# Reading a minibinder's interface with a metallopeptidase, substitution by substitution

The target, a metallopeptidase family protein from a Deltaproteobacteria bacterium: MRDAVAGLPAALATGRPQDVEAVAQRIGNGICTSLRVPQVVVRVELRRPPTGRGELHGLYTPANGRGRDVIRVWMITAKRGHVVAYRTFLRTLLHEICHHLDYTYLHLRDSLHTQGFYQRESSLFHALGAGDVDSS

The starting design, a 69-residue minibinder: MKIIKAPKKVLKVVNEQLKKSGFDPVKEAEVDLDDEDGDGPMVSASVYRGKRKPHVVIPFDDEEYRELA

In silico complex, binder last:
């Protein structure tokens, strides 16, 4: 997992969604395997068409009995016009993975944005060494 | 991390985006105000489609958020 996270800045710099998706899927696979939960499909797209104020940067869609759960993350927001920062991308990916873990690892009925949810997100971010990744 | 409940004007914009994406409006959302990466505040919401809910993250820039909040 740490090796995949270390590669994320370079993948983002390519501007190619398929390169970013490969790394993001490896991150998701590593977490799910380590916790012995079902894999989640990670899809990365370059941008979402503008729909006014705000837009989607991340989306977790549970399968609800069919197929695998899917995470989508978008690399570019219309408001910025460029690829988001590495930490923004990774936090969004891990945010959605934490929803997956709430359902599959913690077996919660609802995945709520409690203080505990955000503490788990932050702990996962730091456990992956993401705070120490130096892209410079 | 600085997590707060989304102000009503921010929530209104979130619900406009959710409607365009085919989701029902939500009654609350959470904002992470920690912007050390420079991409602005991120708004998270749980939308309803079945037993396990879809979850979204919606970006805001700092100026847009400040004017609404």
């Amino acid at each position: 997992m740490r090796d995949a996270v270390a590669g994320l800045p370079a993948a983002l710099a390519t501007g190619r969604p398929q390169d970013v998706e490969a790394v993001a899927q490896r991150i998701g696979n590593g977490i799910c395997t380590s916790l012995r939960v079902p894999q989640v499909v990670v899809r990365v797209e370059l941008r979402r068409p503008p729909t006014g104020r705000g837009e989607l940067h991340g989306l977790y869609t549970p399968a609800n009995g069919r197929g695998r759960d899917v995470i989508r993350v978008w690399m570019i927001t219309a408001k910025r016009g460029h690829v988001v920062a590495y930490r923004t991308f990774l936090r969004t990916l891990l945010h959605e993975i934490c929803h997956h873990l709430d359902y599959t690892y913690l077996h919660l009925r609802d995945s709520l944005h409690t203080q505990g949810f955000y503490q788990r997100e932050s702990s996962l971010f730091h456990a992956l060494g993401a705070g120490d990744v130096d892209s410079s | 991390m600085k997590i707060i409940k989304a102000p009503k004007k921010v929530l209104k914009v979130v619900n406009e985006q959710l409607k365009k994406s085919g989701f029902d409006p939500v009654k609350e959302a959470e904002v992470d105000l920690d912007d050390e990466d420079g991409d602005g505040p991120m708004v998270s919401a749980s939308v309803y489609r079945g037993k396990r809910k879809p979850h979204v993250v919606i970006p805001f820039d700092d100026e847009e958020y400040r004017e609404l909040a």

The site centers on the target's strand from Glu55 to Tyr60, which pairs with the binder's fourth strand. Around it lie loops and target helices carrying Arg91, His95 and Tyr118.

All structures and binding effects here are computed, and none is measured in a laboratory. Each variant is compared with the working design, the best so far, and substitutions always refer to binder residues.

## Met1→Arg/Lys53→Met/Glu64→Leu

What happens when the N-terminus, fourth strand and second helix change together?

Prediction: The modelled interface deteriorates. Lys53 and Glu64 had formed salt bridges with the target's Asp110 and Lys79, which neutral replacements cannot do. The variant has no reliable pose, so the cause is uncertain.

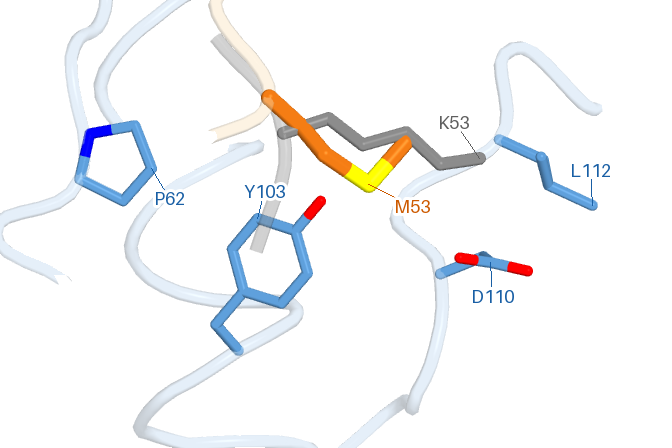
Lys53→Met overlaid on the earlier pose near target Tyr103 and Asp110, with the old side chain gray, the new one orange and target residues blue. In every panel, a dashed line is a polar contact in that particular model; the discussion ignores those that don't recur across predictions.

## Ile3→Tyr

Does an aromatic ring suit the first strand?

Prediction: Modelled binding stays about level. Tyrosine keeps isoleucine's contact with target Tyr118 and hydrogen-bonds to target His95 and Glu121, but losses elsewhere may offset this.

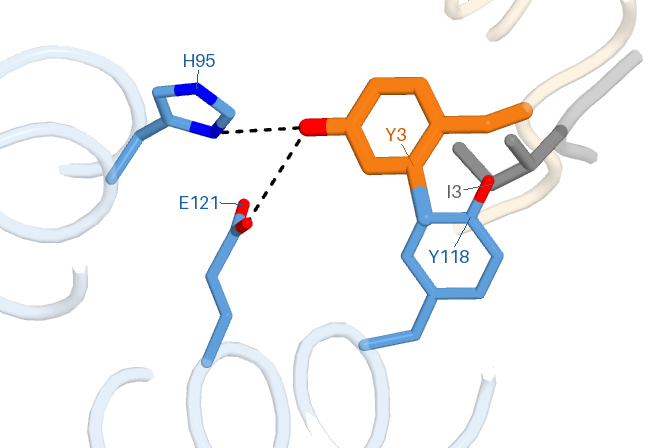
Ile3→Tyr with target His95, Tyr118 and Glu121.

## Val13→Gln/Gly40→Glu/Val56→Ile

How do three larger side chains fare?

Prediction: This variant is predicted to bind far worse. Of the original residues, only Val56 had a firm contact, with target Leu56. Crowding is conceivable, but no dependable pose emerges to show it.

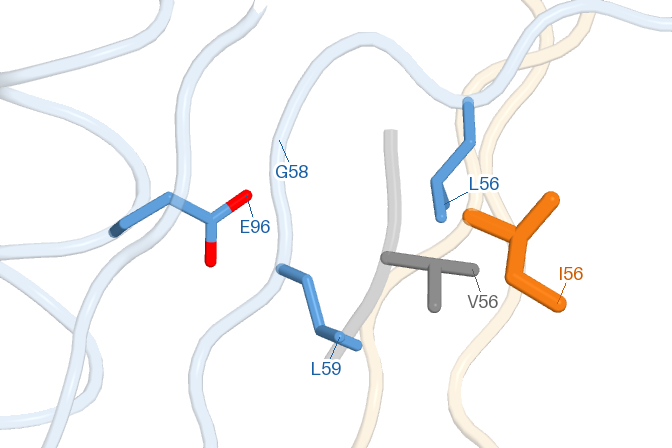
Val56→Ile overlaid on the earlier pose near target Leu56, Gly58 and Leu59.

## Phe23→Leu/Asp37→Glu/Ser46→Gln

What comes of editing two loops and the third strand?

Prediction: The modelled interface holds roughly steady. Glu37 leaves target Arg87 for a salt bridge with Arg91, and Gln46 hydrogen-bonds to target Tyr103, Asp110 and Ser111. Leu23, however, only grazes target Leu59, where phenylalanine had packed.

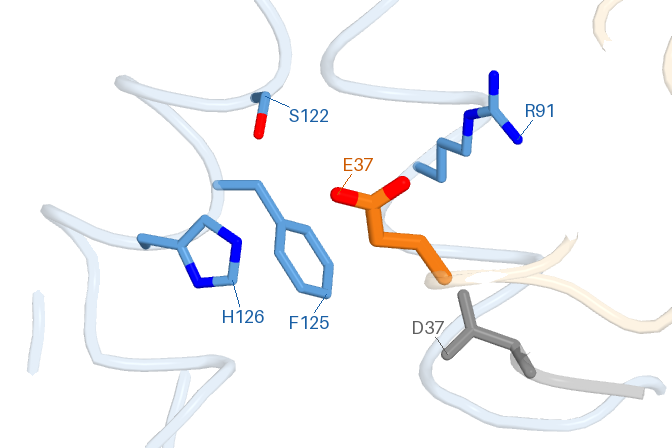
Asp37→Glu near target Arg91 and Phe125, with the old binder overlaid on the new pose.

## Asp37→Lys/Arg52→Gln/Asp61→Gln

What if one charge is reversed and two are removed?

Prediction: Little changes in predicted binding. Lys37 still rests on target Arg87, while Gln52 gives up arginine's salt bridge to target Asp69. New bridges from binder Asp34 and Glu36 to target arginines may compensate.

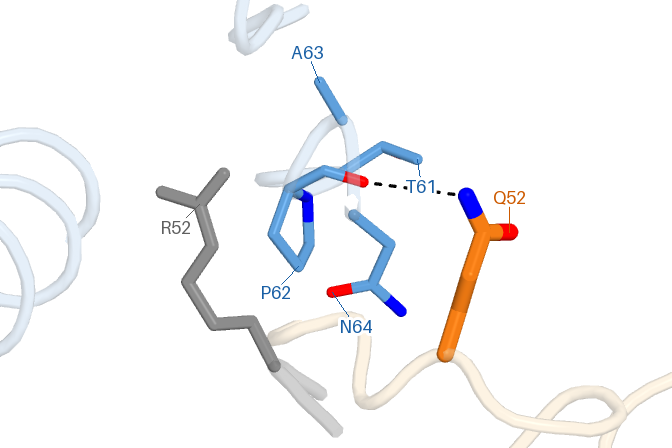
Arg52→Gln near target Pro62 and Asn64, with the old binder overlaid on the new pose.

## Glu30→Met

How does a nonpolar side chain do in place of this second-strand acid?

Prediction: The substitution is predicted to boost binding greatly, and it enters the working design. Glutamate had hydrogen-bonded to target His113, whereas methionine packs against target Tyr118. A flexible, greasy chain probably suits that aromatic surface better than a charge that is costly to strip of water.

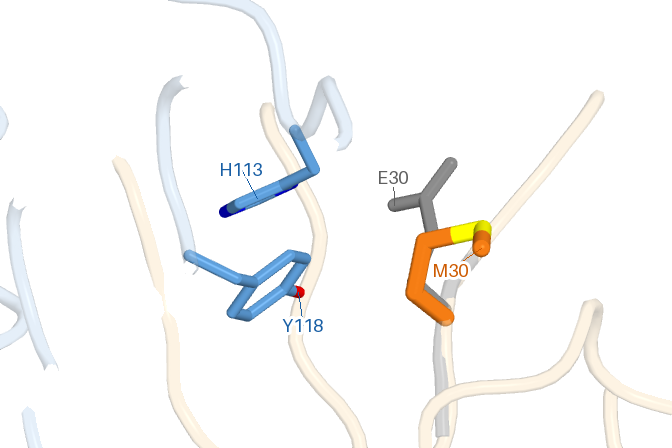
Glu30→Met with target His113 and Tyr118.

## Asp32→Tyr

Can a ring replace another acid on the same strand?

Prediction: The modelled interface deteriorates sharply. Tyrosine trades the salt bridge with target Arg91 for hydrogen bonds to His95 and Glu121. It also settles on target Tyr118 while binder Met30 loses that contact, suggesting competition in this setting.

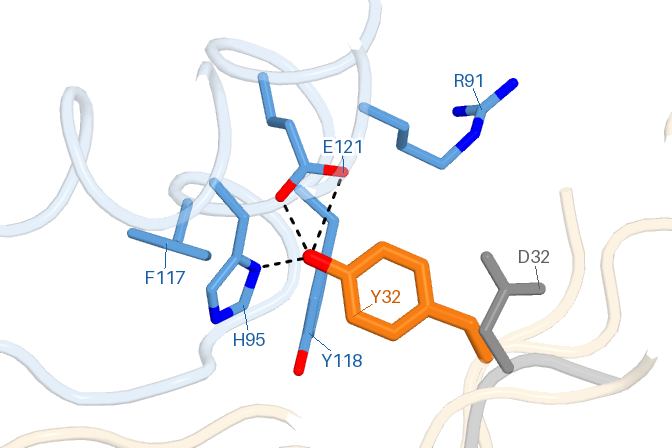
Asp32→Tyr with target Arg91, His95, Tyr118 and Glu121.

## Gln17→Asn

Does the length of this first-helix amide matter?

Prediction: The shorter version is predicted to bind worse. Its packing moves from target Gly54 to Glu55, and some binder loop contacts vanish. Glutamine's reach may help seat the helix.

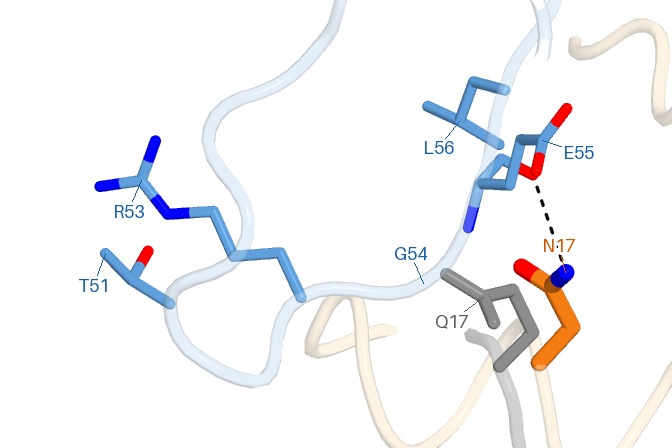
Gln17→Asn with target Gly54 and Glu55.

## Met1→Asn

What does a small polar residue do at the N-terminus?

Prediction: Modelled binding drops steeply. Methionine lay against target Tyr118 and Glu121, while asparagine finds no lasting partner, probably being too short and polar to cover that surface.

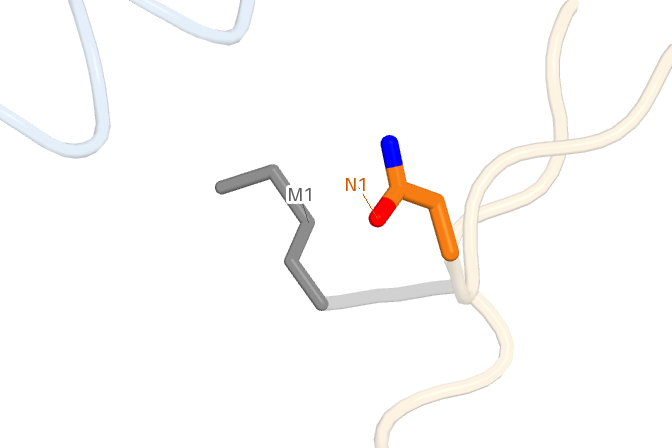
Met1→Asn, with the old binder overlaid on the new pose and no target residue near enough to draw.

## Asp32→Glu/Lys51→Gln/Lys53→Leu

What follows from lengthening an acid and removing two lysines?

Prediction: Much weaker binding is expected, with no trustworthy pose. Leucine cannot keep Lys53's salt bridge to target Asp110, and Glu32 might disturb the one to target Arg91, but neither effect is isolated.

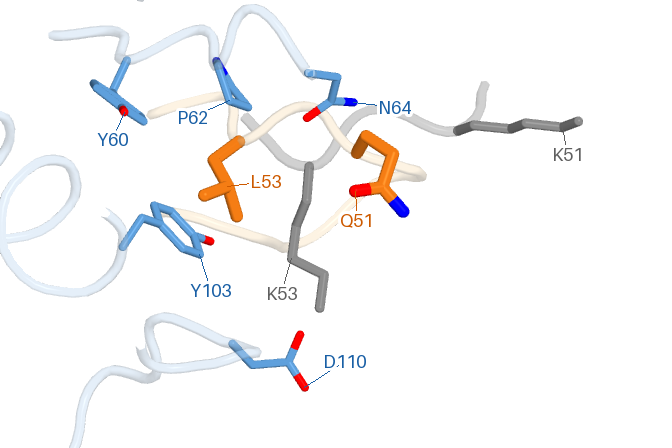
Lys53→Leu and Lys51→Gln overlaid on the earlier pose near target Asn64 and Asp110.

## Met30→Lys/Asp39→Glu/Ser46→Val

How does the interface respond to a new charge, a longer acid and a branched residue?

Prediction: It deteriorates markedly in the model. Lys30 still touches target Tyr118 but brings charge back to that position. Glu39 gains a salt bridge to target Arg80 and loses a hydrogen bond to Thr88, while Val46 remains peripheral. The blame cannot be apportioned.

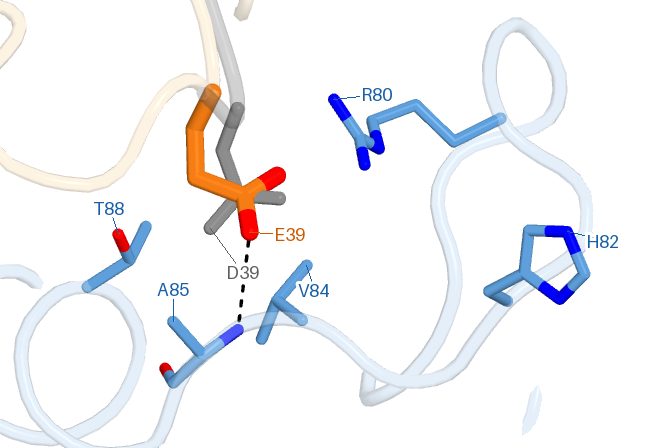
Asp39→Glu with target Arg80, Ala85 and Thr88.

## Gln17→Glu

Can an acid stand in for a similarly shaped amide?

Prediction: The swap is predicted to diminish binding severely, leaving no convincing pose. Glutamine had packed on target Gly54. Glutamate lacks its side-chain hydrogen-bond donor and might be repelled by nearby target Glu55.

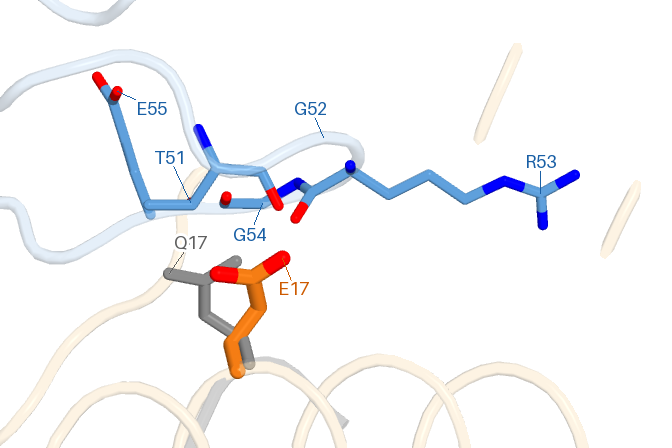
Gln17→Glu overlaid on the earlier pose near target Arg53, Gly54 and Glu55.

## Asp32→Tyr/Pro54→Phe/Val56→Ala

How does Tyr32 fare alongside two fourth-strand substitutions?

Prediction: The modelled interface improves, and all three join the working design. Tyr32 again hydrogen-bonds to target His95 and Glu121, this time without costing Met30 its contact. Phe54 packs on target Leu59 and Thr61, which proline hardly reached, while Ala56 gives up valine's packing on target Leu56.

Since Tyr32 alone was unfavorable, its companions evidently matter, perhaps by reseating the strand. Their separate contributions are unknown.

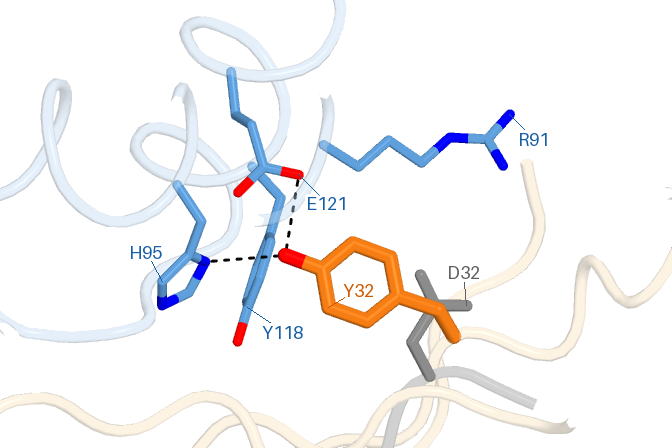
Asp32→Tyr with target Arg91, His95, Tyr118 and Glu121.

## Ile3→Ser

Is a small hydroxyl side chain enough here?

Prediction: Serine is predicted to bind worse. It still meets target Tyr118, but binder Tyr32 and Met42 lose packing. Given that tyrosine was tolerated earlier, bulk here probably supports the surrounding contacts.

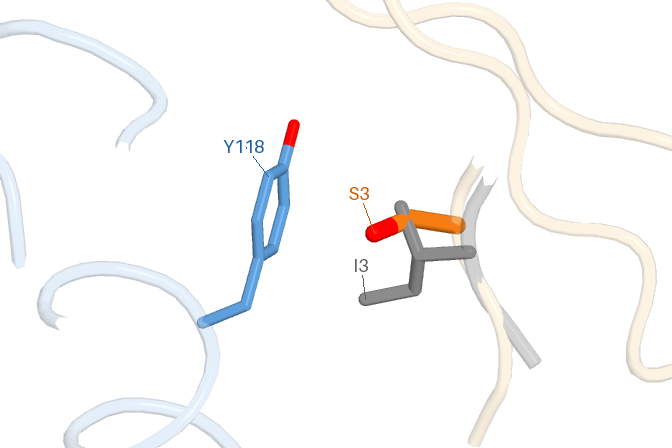
Ile3→Ser with target Tyr118.

## Lys53→Met/Phe54→Tyr/Val57→Ala

What happens when three fourth-strand residues change at once?

Prediction: Computed binding falls a long way. Met53 loses the salt bridge to target Asp110, and Tyr54 loses contact with target Thr61. Ala57 lacks valine's backbone hydrogen bonds to target His57 and Gly58 and its packing on Thr92 and His95. Any of these could contribute.

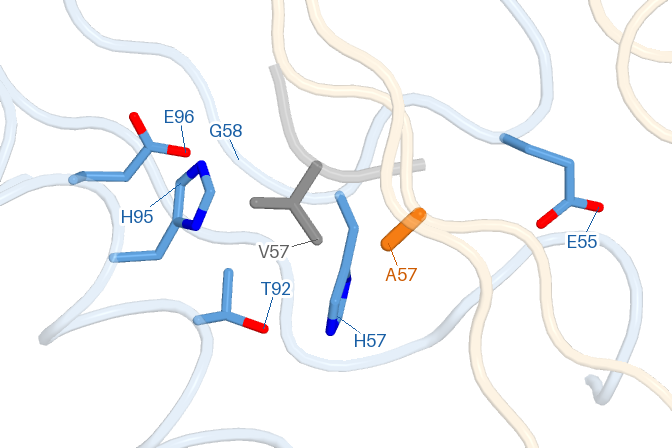
Val57→Ala with target His57, Gly58, Thr92 and His95.

## Ala45→Tyr

Is there room for a ring on the third strand?

Prediction: The modelled interface deteriorates. Like alanine, tyrosine merely brushes target His113, while binder Ser21 and Phe23 lose their holds on target Arg48 and Leu59. The bulk may shift the binder's first helix.

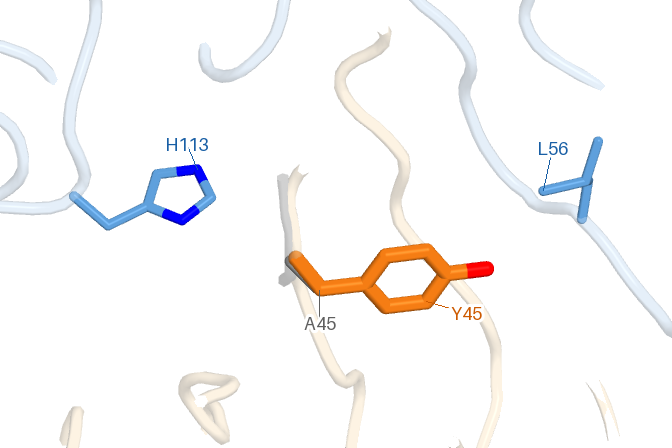
Ala45→Tyr with target Leu56 and His113.

## Ser46→Asn/Val57→Ile/Pro59→Leu

What do an amide and two aliphatic residues bring to the sheet?

Prediction: Together they are predicted to boost binding, and they pass into the working design. Asn46 hydrogen-bonds to target Ser111 and His113, which serine only skimmed, and Ile57 preserves valine's contacts. Binder Leu59 has the backbone NH that proline lacks and pairs with target Glu55. That plausibly extends the shared sheet, though no substitution is tested alone.

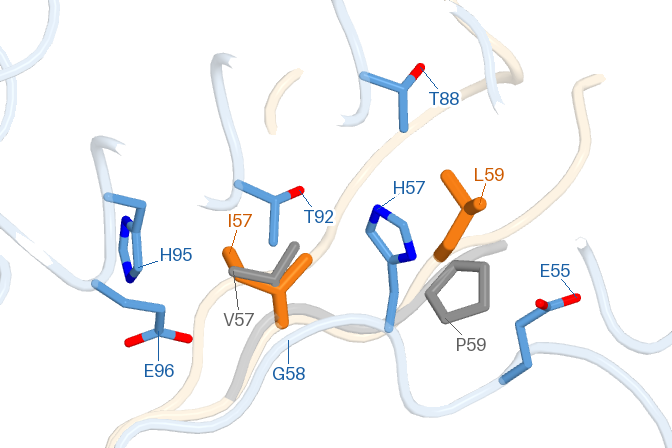
Val57→Ile and Pro59→Leu with target Glu55, His57, Thr88 and Thr92.

## Gly40→Gln/Ala45→Leu/Ile58→Phe

How does extra bulk play out across a loop and two strands?

Prediction: The variant is expected to bind far worse. Gln40 and Leu45 make only glancing contact, and Phe58 loses isoleucine's packing on target Gly54. Binder Gln17 also lets go of that glycine, hinting at a displaced helix.

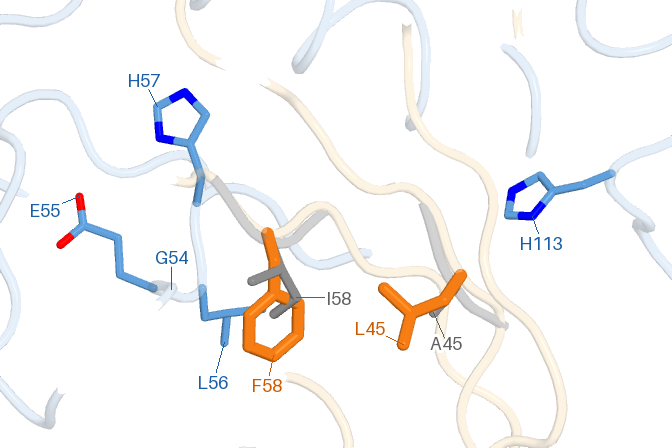
Ile58→Phe and Ala45→Leu with target Gly54, Leu56 and His113.

## Phe23→Val/Gly38→Leu/Glu64→Asp

What results from shrinking two side chains and enlarging a third?

Prediction: The combination diminishes predicted binding. Leu38 gains packing on target Arg87 and Thr88, but Val23 no longer reaches target Leu59. Asp64 keeps the salt bridge to target Lys79 yet loses a hydrogen bond to Gly54. The losses apparently outweigh the gain.

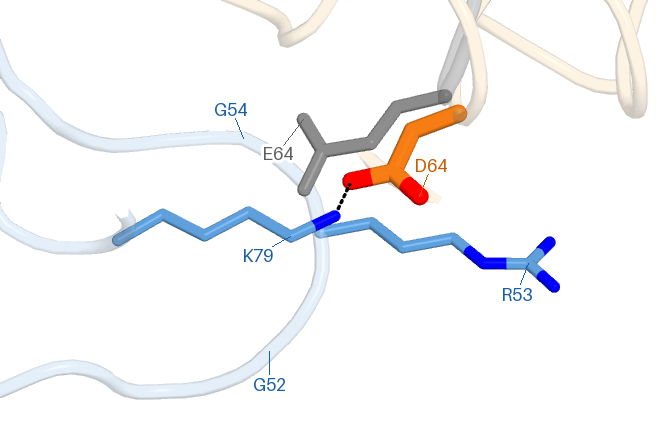
Glu64→Asp with target Arg53, Gly54 and Lys79.

## The final design

The best design carries Glu30→Met/Asp32→Tyr/Ser46→Asn/Pro54→Phe/Val56→Ala/Val57→Ile/Pro59→Leu. It is predicted to bind far better than the starting design, with a confidently modelled interface.

Its sequence: MKIIKAPKKVLKVVNEQLKKSGFDPVKEAMVYLDDEDGDGPMVSANVYRGKRKFHAIILFDDEEYRELA

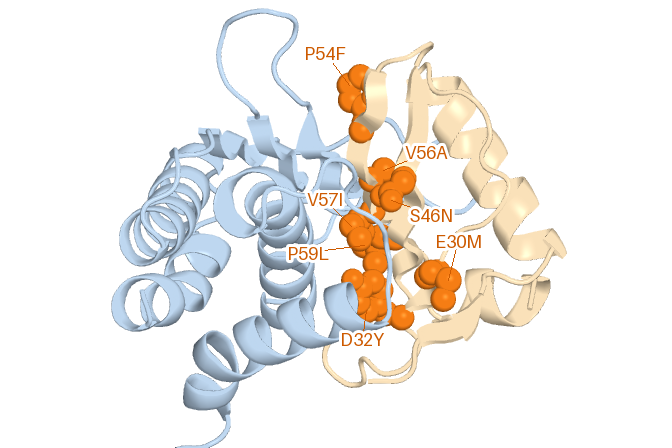
The final complex, with the target pale blue, the binder pale orange and side chains that differ from the start as orange spheres.

## What this target wants from a binder

The predictions favor a strand that pairs with the target from Glu55 to Tyr60, through the backbones of binder His55, Ile57 and Leu59. In the best design, branched aliphatic side chains at 57 and 59 pack against the target, Phe54 covers target Leu59 and Thr61, and position 56 is small.

Around target Tyr118 and Arg91, the models prefer substantial, uncharged side chains: methionine at binder positions 1 and 30, and isoleucine or tyrosine at 3. Tyr32 is favored only in company with Phe54 and Ala56.

Polar contacts complete the interface, with glutamine clearly preferred at binder position 17. Lys53 facing target Asp110, Glu64 facing Lys79, Asp39 beside Thr88 and Asn46 beside His113 also look worth keeping, though that evidence comes from combined substitutions.

The predictions argue against small polar residues at 1 or 3, a shorter or acidic residue at 17, and bulk at 45. They also caution against judging a side chain by its new hydrogen bonds alone, since those gains can come with lost contacts elsewhere.